The target is dTDP-4-dehydrorhamnose 3,5-epimerase from Cytophagales.

Target sequence: MKKLDSFPGGAFLFESHHFEDERGIFLKVFNTDNSFLNDYTVRQINYVTSVEKHTLRGLHYQRDTNAESKIFRVISGAAQVAFVDVRTDSPTYLQASTVVLDNPKRAVAIPRGFATGYLTLTAHTVMLYLADNDYNVGAEAGLLWNDPKLNINWQIKNPILSEKDKGWSIVSN

Starting minibinder sequence: RRRFDSPDDRAFLSEQIEFLESILPLLEALARTGGKVFTPTPYSPSVDDETGDLEFTFSTDPAHIAGIREALRILRERRAQ

Computed backbone of the complex, before any changes:
């Protein structure tokens, strides 16, 4: 595995081991045998489709001891992933970053204490994402996708969202 | 309410059905032999009524397997329309 980029607060983009020939591609989606993922304990493997392009999911996190780190990979299609540091005593608190995933060879790893989401850039996008803690509805929290305080530069300004994701609060002062 | 009317949308629907048909027996077999792939509760597999978007977690929990089976039934009904 090869780290390609780093973001404020400890998120990073990486390229997975792969081999490509005339038959197609072999892709090592996840392994712990050497690198910065050695101690990652997978608790969830999630499969999500979006039929429409410009579908936005997020921004989501889980509070306190239920916090989770996530690894996002676009299996098919393309998505702009956004992540916001919500650790209140972090030097990068409320800083947002985005990265485009348009190649299944690449993934973004996002530490615990970030709110996460993504905007699909193609129809029929398939996202696979891992989490290292269990889903807990009682710990679920979110940030509004277009909160002006976050200043996220989404590629599309009028996306499709669920009612739940339209309803997150803006960040208070 | 959106329908699966475009040829590309219907092809994608068929791909998702075939994918679930391939993994569901594996998850059922793992569950019968005591194998475990964990998932958080109360998260359940779903198919969005308007968009047809599929969400699920890989899991051997009986409730999640039943949810994947229901998602497959819904997608097959959508394809038949």
């Amino acid at each position: 595995m090869k780290k390609l980029d780093s973001f404020p607060g400890g998120a990073f983009l990486f390229e997975s081991h792969h081999f490509e020939d005339e038959r197609g591609i072999f892709l090592k989606v996840f392994n712990t045998d050497n690198s910065f993922l050695n101690d990652y304990t997978v608790r969830q493997i999630n499969y999500v489709t979006s039929v429409e392009k410009h579908t936005l999911r997020g921004l989501h996190y889980q509070r306190d001891t239920n916090a989770e780190s996530k690894i996002f990979r676009v299996i098919s299609g393309a998505a702009q992933v956004a992540f916001v540091d919500v650790r209140t005593d972090s030097p990068t608190y409320l800083q947002a970053s985005t990265v485009v995933l348009d190649n299944p060879k690449r993934a973004v790893a996002i530490p615990r204490g970030f709110a996460t989401g993504y905007l699909t850039l193609t129809a029929h996008t398939v996202m696979l994402y891992l989490a290292d803690n269990d889903y807990n509805v009682g710990a679920e929290a979110g940030l509004l996708w277009n909160d002006p305080k976050l200043n996220i530069n989404w590629q599309i300004k009028n996306p499709i969202l669920s009612e739940k994701d339209k309803g997150w609060s803006i960040v208070s002062n | 309410r959106r329908r699966f009317d475009s040829p590309d949308d219907r092809a994608f629907l068929s791909e998702q059905i075939e994918f679930l048909e391939s993994i569901l027996p594996l998850l059922e077999a793992l569950a019968r032999t005591g194998g475990k792939v964990f998932t958080p509760t109360p998260y359940s597999p779903s198919v969005d009524d308007e968009t047809g978007d599929l969400e699920f977690t890989f899991s051997t929990d009986p409730a999640h397997i039943a949810g994947i089976r229901e998602a497959l039934r819904i997608l097959r009904e959508r394809r038949a329309q």

All structures and effects on binding described here were computed, and none was measured.

The first mutant changed four consecutive residues of the binder's second strand: Asp53Thr, Leu54Ala, Glu55Asn and Phe56Gly. Asp53 and Glu55 had formed salt bridges with target Arg57, while Leu54 and Phe56 had paired backbone to backbone with target Thr49 and Tyr47 and rested against them. Predicted affinity fell sharply. The binder could not be placed reliably, perhaps because the strand had lost both charge and nonpolar bulk, and glycine tends to weaken strands.

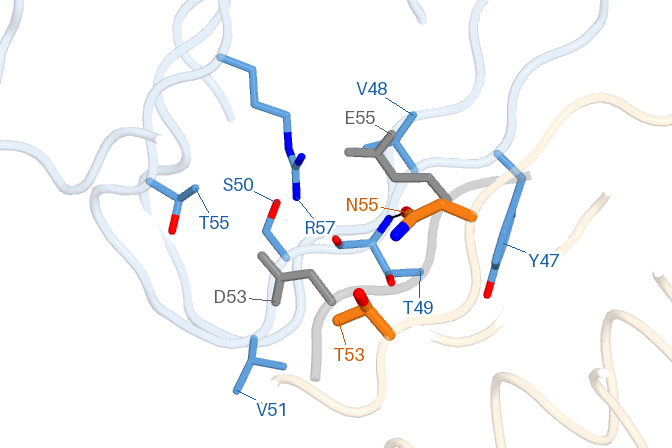
Asp53Thr and Glu55Asn near target Val48, Thr49 and Arg57, with old side chains in gray, new ones in orange and target residues in blue. Only one of the repeated predictions is pictured each time, with dashes for its possible hydrogen bonds; some don't hold up in repeat predictions, and the text doesn't count them.

Asp53Val was combined with Thr57Tyr. Besides its salt bridge, Asp53 had touched target Thr49 and Ser50 and hydrogen-bonded to the backbone of target Val51. Thr57 had hydrogen-bonded to target Asn46. This mutant ranked far worse than the starting design and gave no dependable model of the complex. Valine can make neither of the aspartate's polar interactions, a plausible cause, although the bulky tyrosine may have contributed.

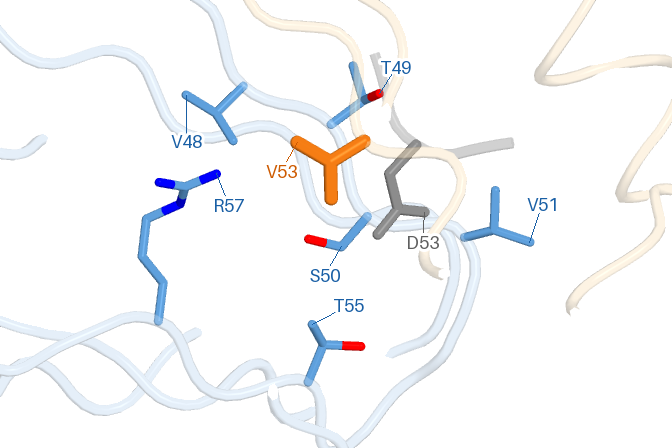
Asp53Val beside target Thr49, Ser50, Val51 and Arg57.

Phe38Tyr and Phe56Tyr each added a hydroxyl to a binder ring. Phe38, in a loop, had only grazed target Arg43, whereas Phe56 had lain against target Tyr47. The pair was predicted to destabilize the complex greatly, and the binding geometry became uncertain. Burying a hydroxyl without a partner is costly, which could have been the difficulty at either site.

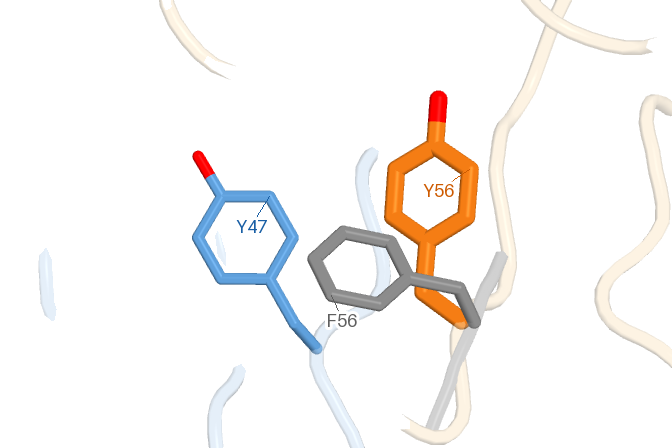
Phe56Tyr next to target Tyr47.

Gln16Asn, in the binder's first helix, came with Asp53Tyr. Gln16 had hydrogen-bonded to target Tyr47 and touched target Thr49, and Asp53 had paired with target Arg57. Predicted affinity was much lower, and no new contacts could be trusted. Asparagine, one carbon shorter than glutamine, may have fallen short of its partner, while tyrosine put a large neutral ring where a small acid had been.

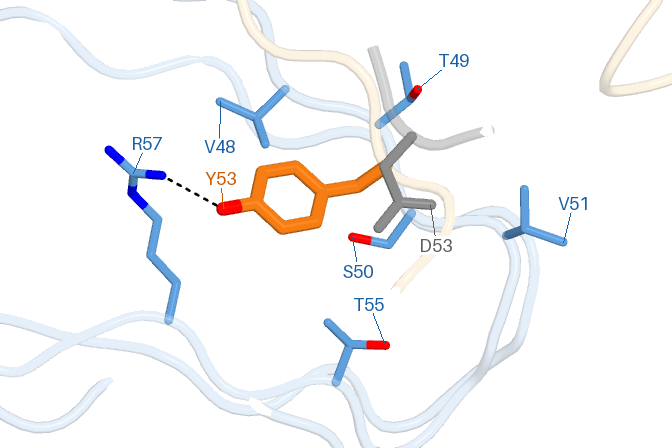
Asp53Tyr among target Thr49, Ser50, Val51 and Arg57.

Near the binder's amino terminus, Arg2Lys and Asp9Ala were tried together. Arg2 had made a salt bridge with target Glu52, and Asp9 a hydrogen bond with target His124. The mutant ranked worse. Lys2 found no lasting partner and Ala9 only brushed the histidine. A new hydrogen bond from binder Thr39 to target Asp134 apparently did not make up for the polar contacts lost.

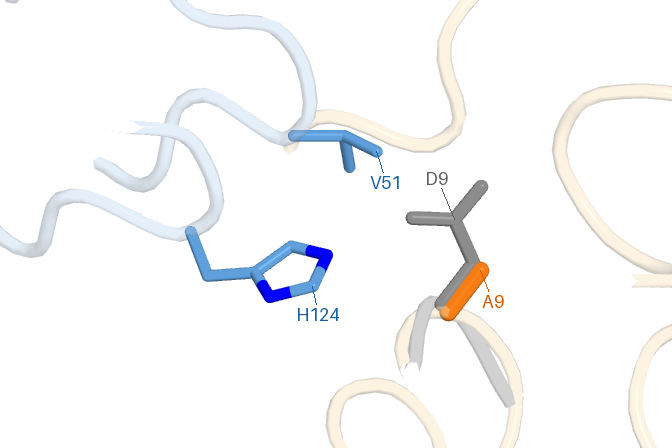
Asp9Ala near target Val51 and His124.

Gln16Glu and Phe56Tyr altered residues that had met target Tyr47 from the binder's helix and strand, respectively. Together they were predicted to impair binding severely, leaving the binder's position unresolved. Glutamate keeps the shape of glutamine but adds a charge and cannot normally donate a hydrogen bond. That charge, the added hydroxyl or both may have suited the surroundings of the target ring poorly.

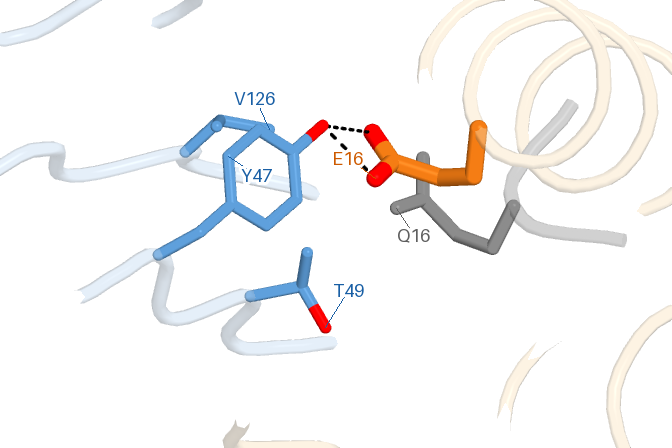
Gln16Glu with target Tyr47, Thr49 and Val126.

Another mutant carried Asp8His, Asp9Tyr, Phe12Leu and Leu54Phe. Asp8 had lightly touched target His124, and Asp9 had hydrogen-bonded to it. Phe12 had nestled among target Thr49, Val51, His124 and Val126, and Leu54 against target Tyr47 and Thr49. Predicted affinity fell steeply, and no credible complex emerged. Leucine may have underfilled the space left by Phe12 while the new rings crowded their neighbors, but these effects could not be separated.

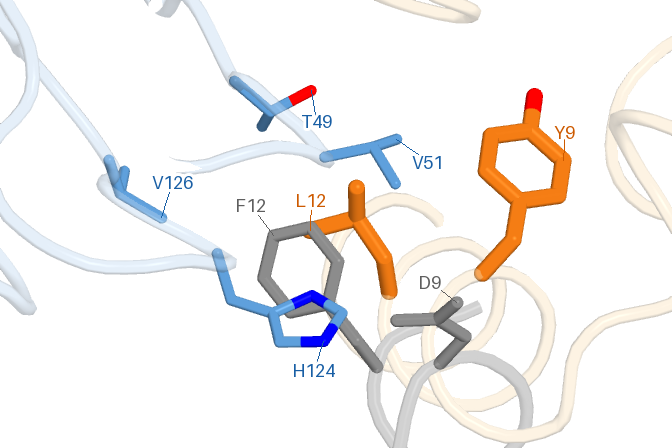
Phe12Leu and Asp9Tyr facing target Thr49, Val51, His124 and Val126.

Gln16Glu returned alongside Phe19Trp, Glu55Trp and Phe58Met. Gln16 and Phe19 had contacted target Tyr47, Glu55 had reached target Val48 and Arg57, and Phe58 had met target Ile45 through both backbone and side chain. The combination ranked far worse, with no reliable bound arrangement. The tryptophans may have been too large, or the charge at binder position 16 unwelcome. The starting sequence remained the best design so far.

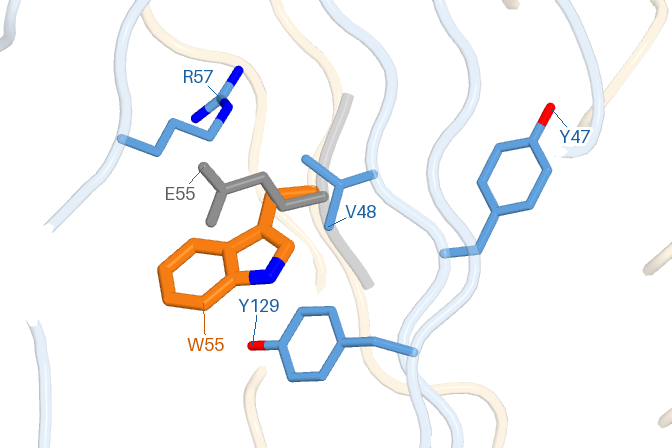
Glu55Trp near target Tyr47, Val48, Arg57 and Tyr129.

Thr41Pro and Phe58Ile both lay in binder loops. Thr41 had made glancing contact with target Tyr135, and Phe58 had leaned on target Ile45. Predicted affinity rose, and both changes were carried forward. Ile58 kept the packing and backbone hydrogen bond with target Ile45, Pro41 had no persistent contact, and binder Gln16 lost its packing against target Tyr47. These contacts did not explain the gain, though proline might have stiffened its loop.

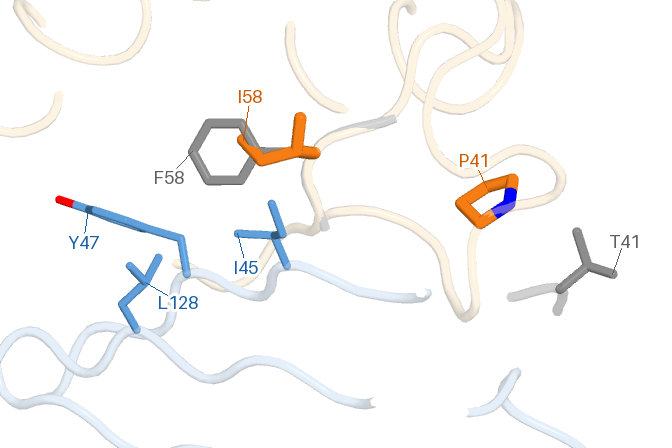
Phe58Ile and Thr41Pro, with target Ile45, Tyr47 and Leu128.

Leu54Gln and Glu55Trp were made on this new background, where Leu54 had lain against target Tyr47 and Thr49, and Glu55 against target Val48. They were predicted to destabilize the complex severely, and the interface could not be modelled with confidence. Glutamine brought a polar amide into a packing role, and tryptophan may have crowded the paired strands.

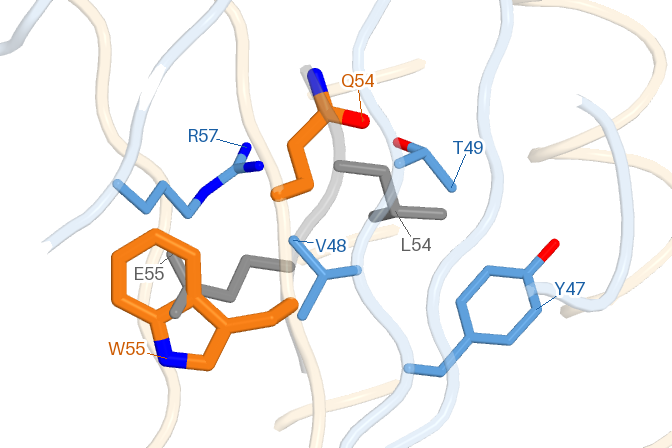
Leu54Gln and Glu55Trp along target Tyr47, Val48, Thr49 and Arg57.

In the binder's first helix, Gln16Ile was paired with Phe19Asp. Gln16 had supplied a hydrogen bond to target Tyr47, and Phe19 had rested against the same residue. Predicted affinity was far lower than for the best design so far. The new contacts were uncertain, but isoleucine cannot supply that hydrogen bond, and aspartate probably made a poor neighbor for the aromatic ring.

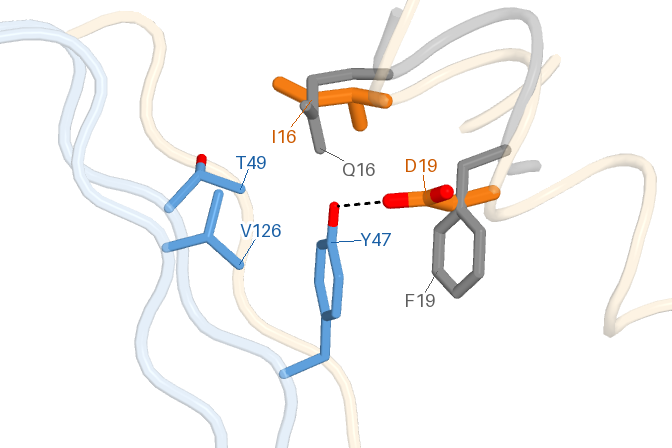
Gln16Ile and Phe19Asp near target Tyr47, Thr49 and Val126.

Phe4Ile, Phe12Leu, Phe38Ile and Asp53Tyr formed one mutant. Phe4 had touched target Val51, Phe12 the patch around target Val126, and Asp53 target Arg57. In this background, Phe38 had lain across target Val42, Arg43 and Ile45. The mutant ranked far worse and had no trustworthy placement. Smaller nonpolar side chains probably covered the target less fully, and the charge needed for the salt bridge was gone as well.

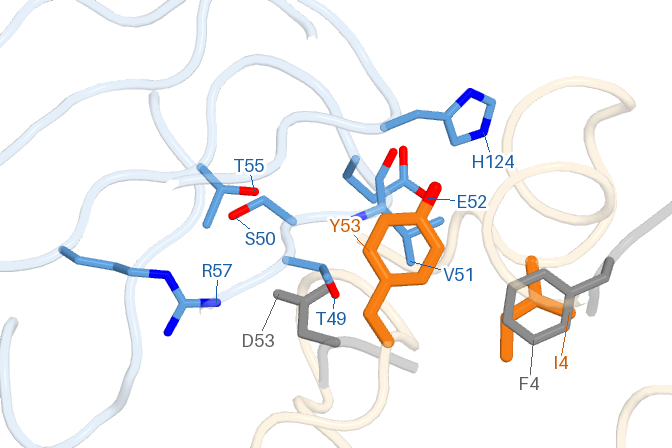
Asp53Tyr and Phe4Ile, overlaid on the earlier design's pose, near target Val51, Glu52 and Arg57.

Phe38Glu and Leu54Ile came next. Phe38 had covered target Val42, Arg43 and Ile45, while Leu54 had adjoined target Tyr47 and Thr49. The changes were predicted to impair binding greatly. Ile54 preserved the leucine's packing and hydrogen bonds, and binder Ile58 gained contact with target Tyr47, but Glu38 no longer engaged the target steadily. This pointed to the lost ring as the likelier cause, although neither change was tested alone. A nearby arginine does not guarantee that a new acid will form a salt bridge.

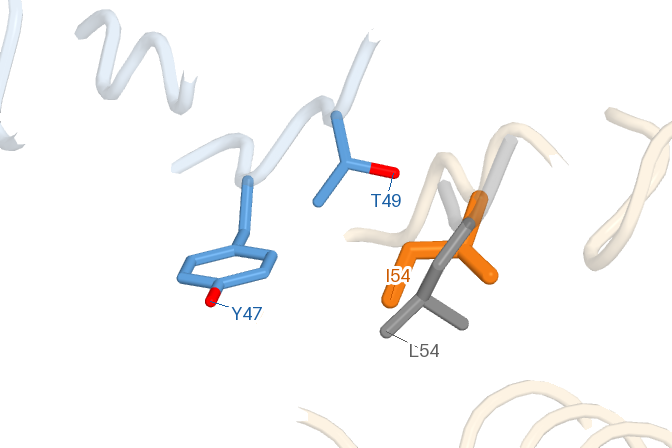
Leu54Ile beside target Tyr47 and Thr49.

Asp5Arg, Pro42His, Tyr43Lys and Thr57Ala were introduced together. Asp5 had had no regular target partner, and Pro42 had touched target Gln44 and Tyr135. Binder Tyr43 and Thr57 had hydrogen-bonded to target Asn46, the latter also to the backbone of target Ile45. Predicted affinity was higher, making this the best design so far, with all four changes retained. His42 lay against target Gln44 and Lys43 against target Tyr135, while Ala57 only skimmed the target and Arg5 stayed free. Binder Gln16 and Pro40 gained packing with target Tyr47 and Asp134, whereas binder Phe4 and Leu54 lost theirs with target Val51 and Thr49. The loop may have settled more comfortably, but the mixed contacts gave no clear explanation.

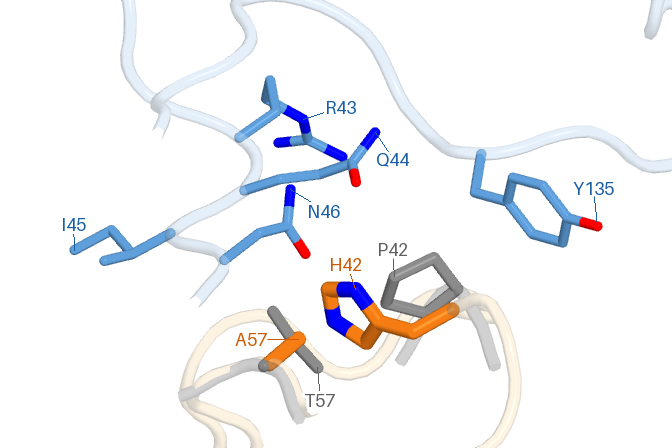
Pro42His and Thr57Ala with target Gln44, Ile45, Asn46 and Tyr135.

A further mutant combined Arg3Glu, Phe38Gln, Thr51Trp and Asp53Ser. Arg3 had lacked a stable contact, and binder Thr51 had just reached target Val51. Phe38 had occupied the patch around target Val42, and Asp53 had paired with target Arg57. Predicted affinity fell a long way, and the model offered no firm binding mode. Losing the ring and the acid together was a plausible reason, though the large tryptophan could also have interfered.

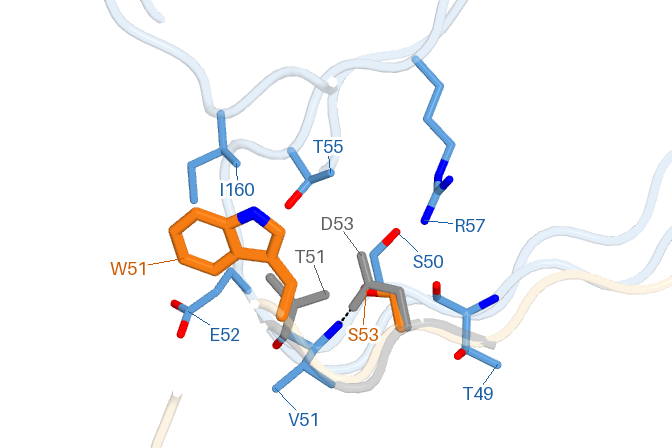
Asp53Ser and Thr51Trp near target Val51, Glu52, Arg57 and Ile160.

Asp53Gln and Phe56Met replaced the strand residues that had engaged target Arg57 and Tyr47, respectively. The result ranked far worse than the best design so far, with its contacts left in doubt. Glutamine is polar but uncharged, and methionine is nonpolar but has no flat ring, so broad chemical similarity was apparently insufficient at one or both positions.

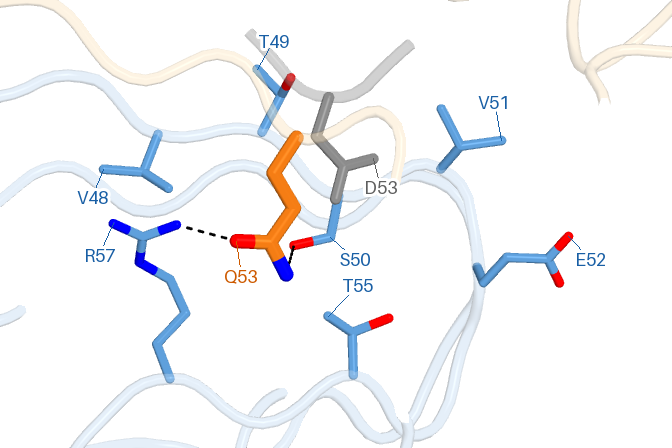
Asp53Gln among target Thr49, Ser50, Val51 and Arg57.

Asp8Asn accompanied Phe12Gln in the first helix. Asp8 had been at the fringe of target His124, whereas Phe12 had sat among target Thr49, Val51, His124 and Val126. The pair was predicted to destabilize the complex strongly, and no well-defined interface remained. Phe12Gln seemed the likelier cause, since it exchanged a broad hydrophobic surface for a flexible amide that prefers water.

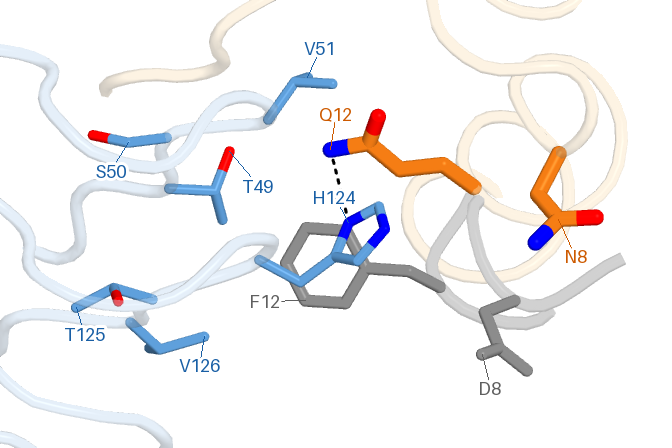
Phe12Gln and Asp8Asn facing target Thr49, Val51, His124 and Val126.

Pro40Gly was tried with Glu55Ser. Pro40 had rested on target Asp134, and Glu55 had touched target Val48 and formed a salt bridge with target Arg57. The changes were predicted to improve binding, and both were kept. Gly40 and Ser55 made only faint contacts, but binder Pro41 now lay against target Asp134 and formed a backbone hydrogen bond with target Tyr135. Glycine's flexibility may have allowed this pairing, although its effect was not separated from that of the serine.

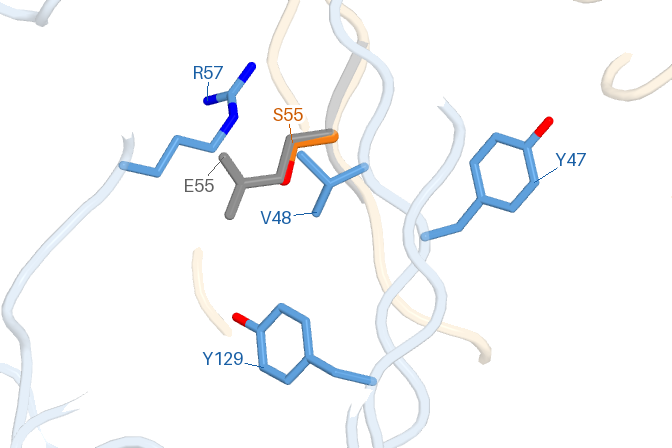
Glu55Ser near target Tyr47, Val48, Arg57 and Tyr129.

That mutant was the best design overall. It carried Asp5Arg, Pro40Gly, Thr41Pro, Pro42His, Tyr43Lys, Glu55Ser, Thr57Ala and Phe58Ile, ranked far better than the start, and had a confidently predicted interface.

Final sequence: RRRFRSPDDRAFLSEQIEFLESILPLLEALARTGGKVFTGPHKSPSVDDETGDLSFAISTDPAHIAGIREALRILRERRAQ

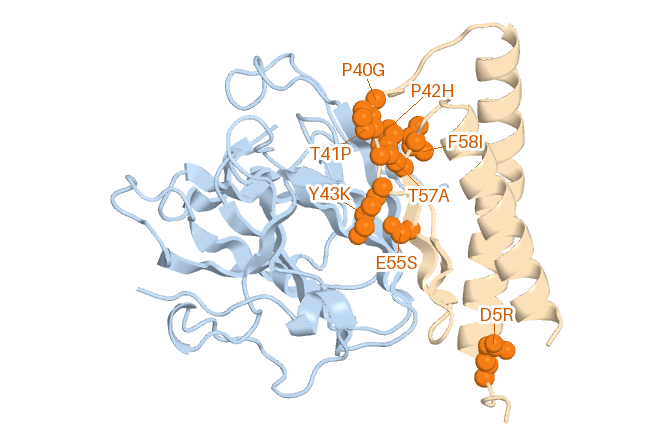
The whole final complex, with the target in pale blue, the binder in pale orange and side chains that differ from the start as orange spheres.

For this target, the predictions favored a binder whose backbone at positions 54, 56 and 58 paired with target Thr49, Tyr47 and Ile45, with leucine, phenylalanine and isoleucine as the respective side chains. They favored aspartate at binder position 53, reaching target Arg57 and the backbone of target Val51. In the helix, they favored Phe12 on the patch around target Val126, Gln16 and Phe19 against target Tyr47, and Asp9 hydrogen-bonded to target His124. Binder Phe38 added an aromatic cover for target Val42, Arg43 and Ile45.

The room for predicted improvement lay mainly in binder loop 40 to 43, where a glycine followed by proline accompanied backbone pairing with target Tyr135, and at positions 55, 57 and 58. Small side chains sufficed at 55 and 57, so not every salt bridge or hydrogen bond needed keeping. The predictions disfavored mutants that removed the charge at 53, made the rings at 12, 19, 38 or 56 smaller or more polar, replaced Gln16, or put large aromatics at 55 or 57. Because every mutant held several changes, each of these preferences remains an inference from combinations.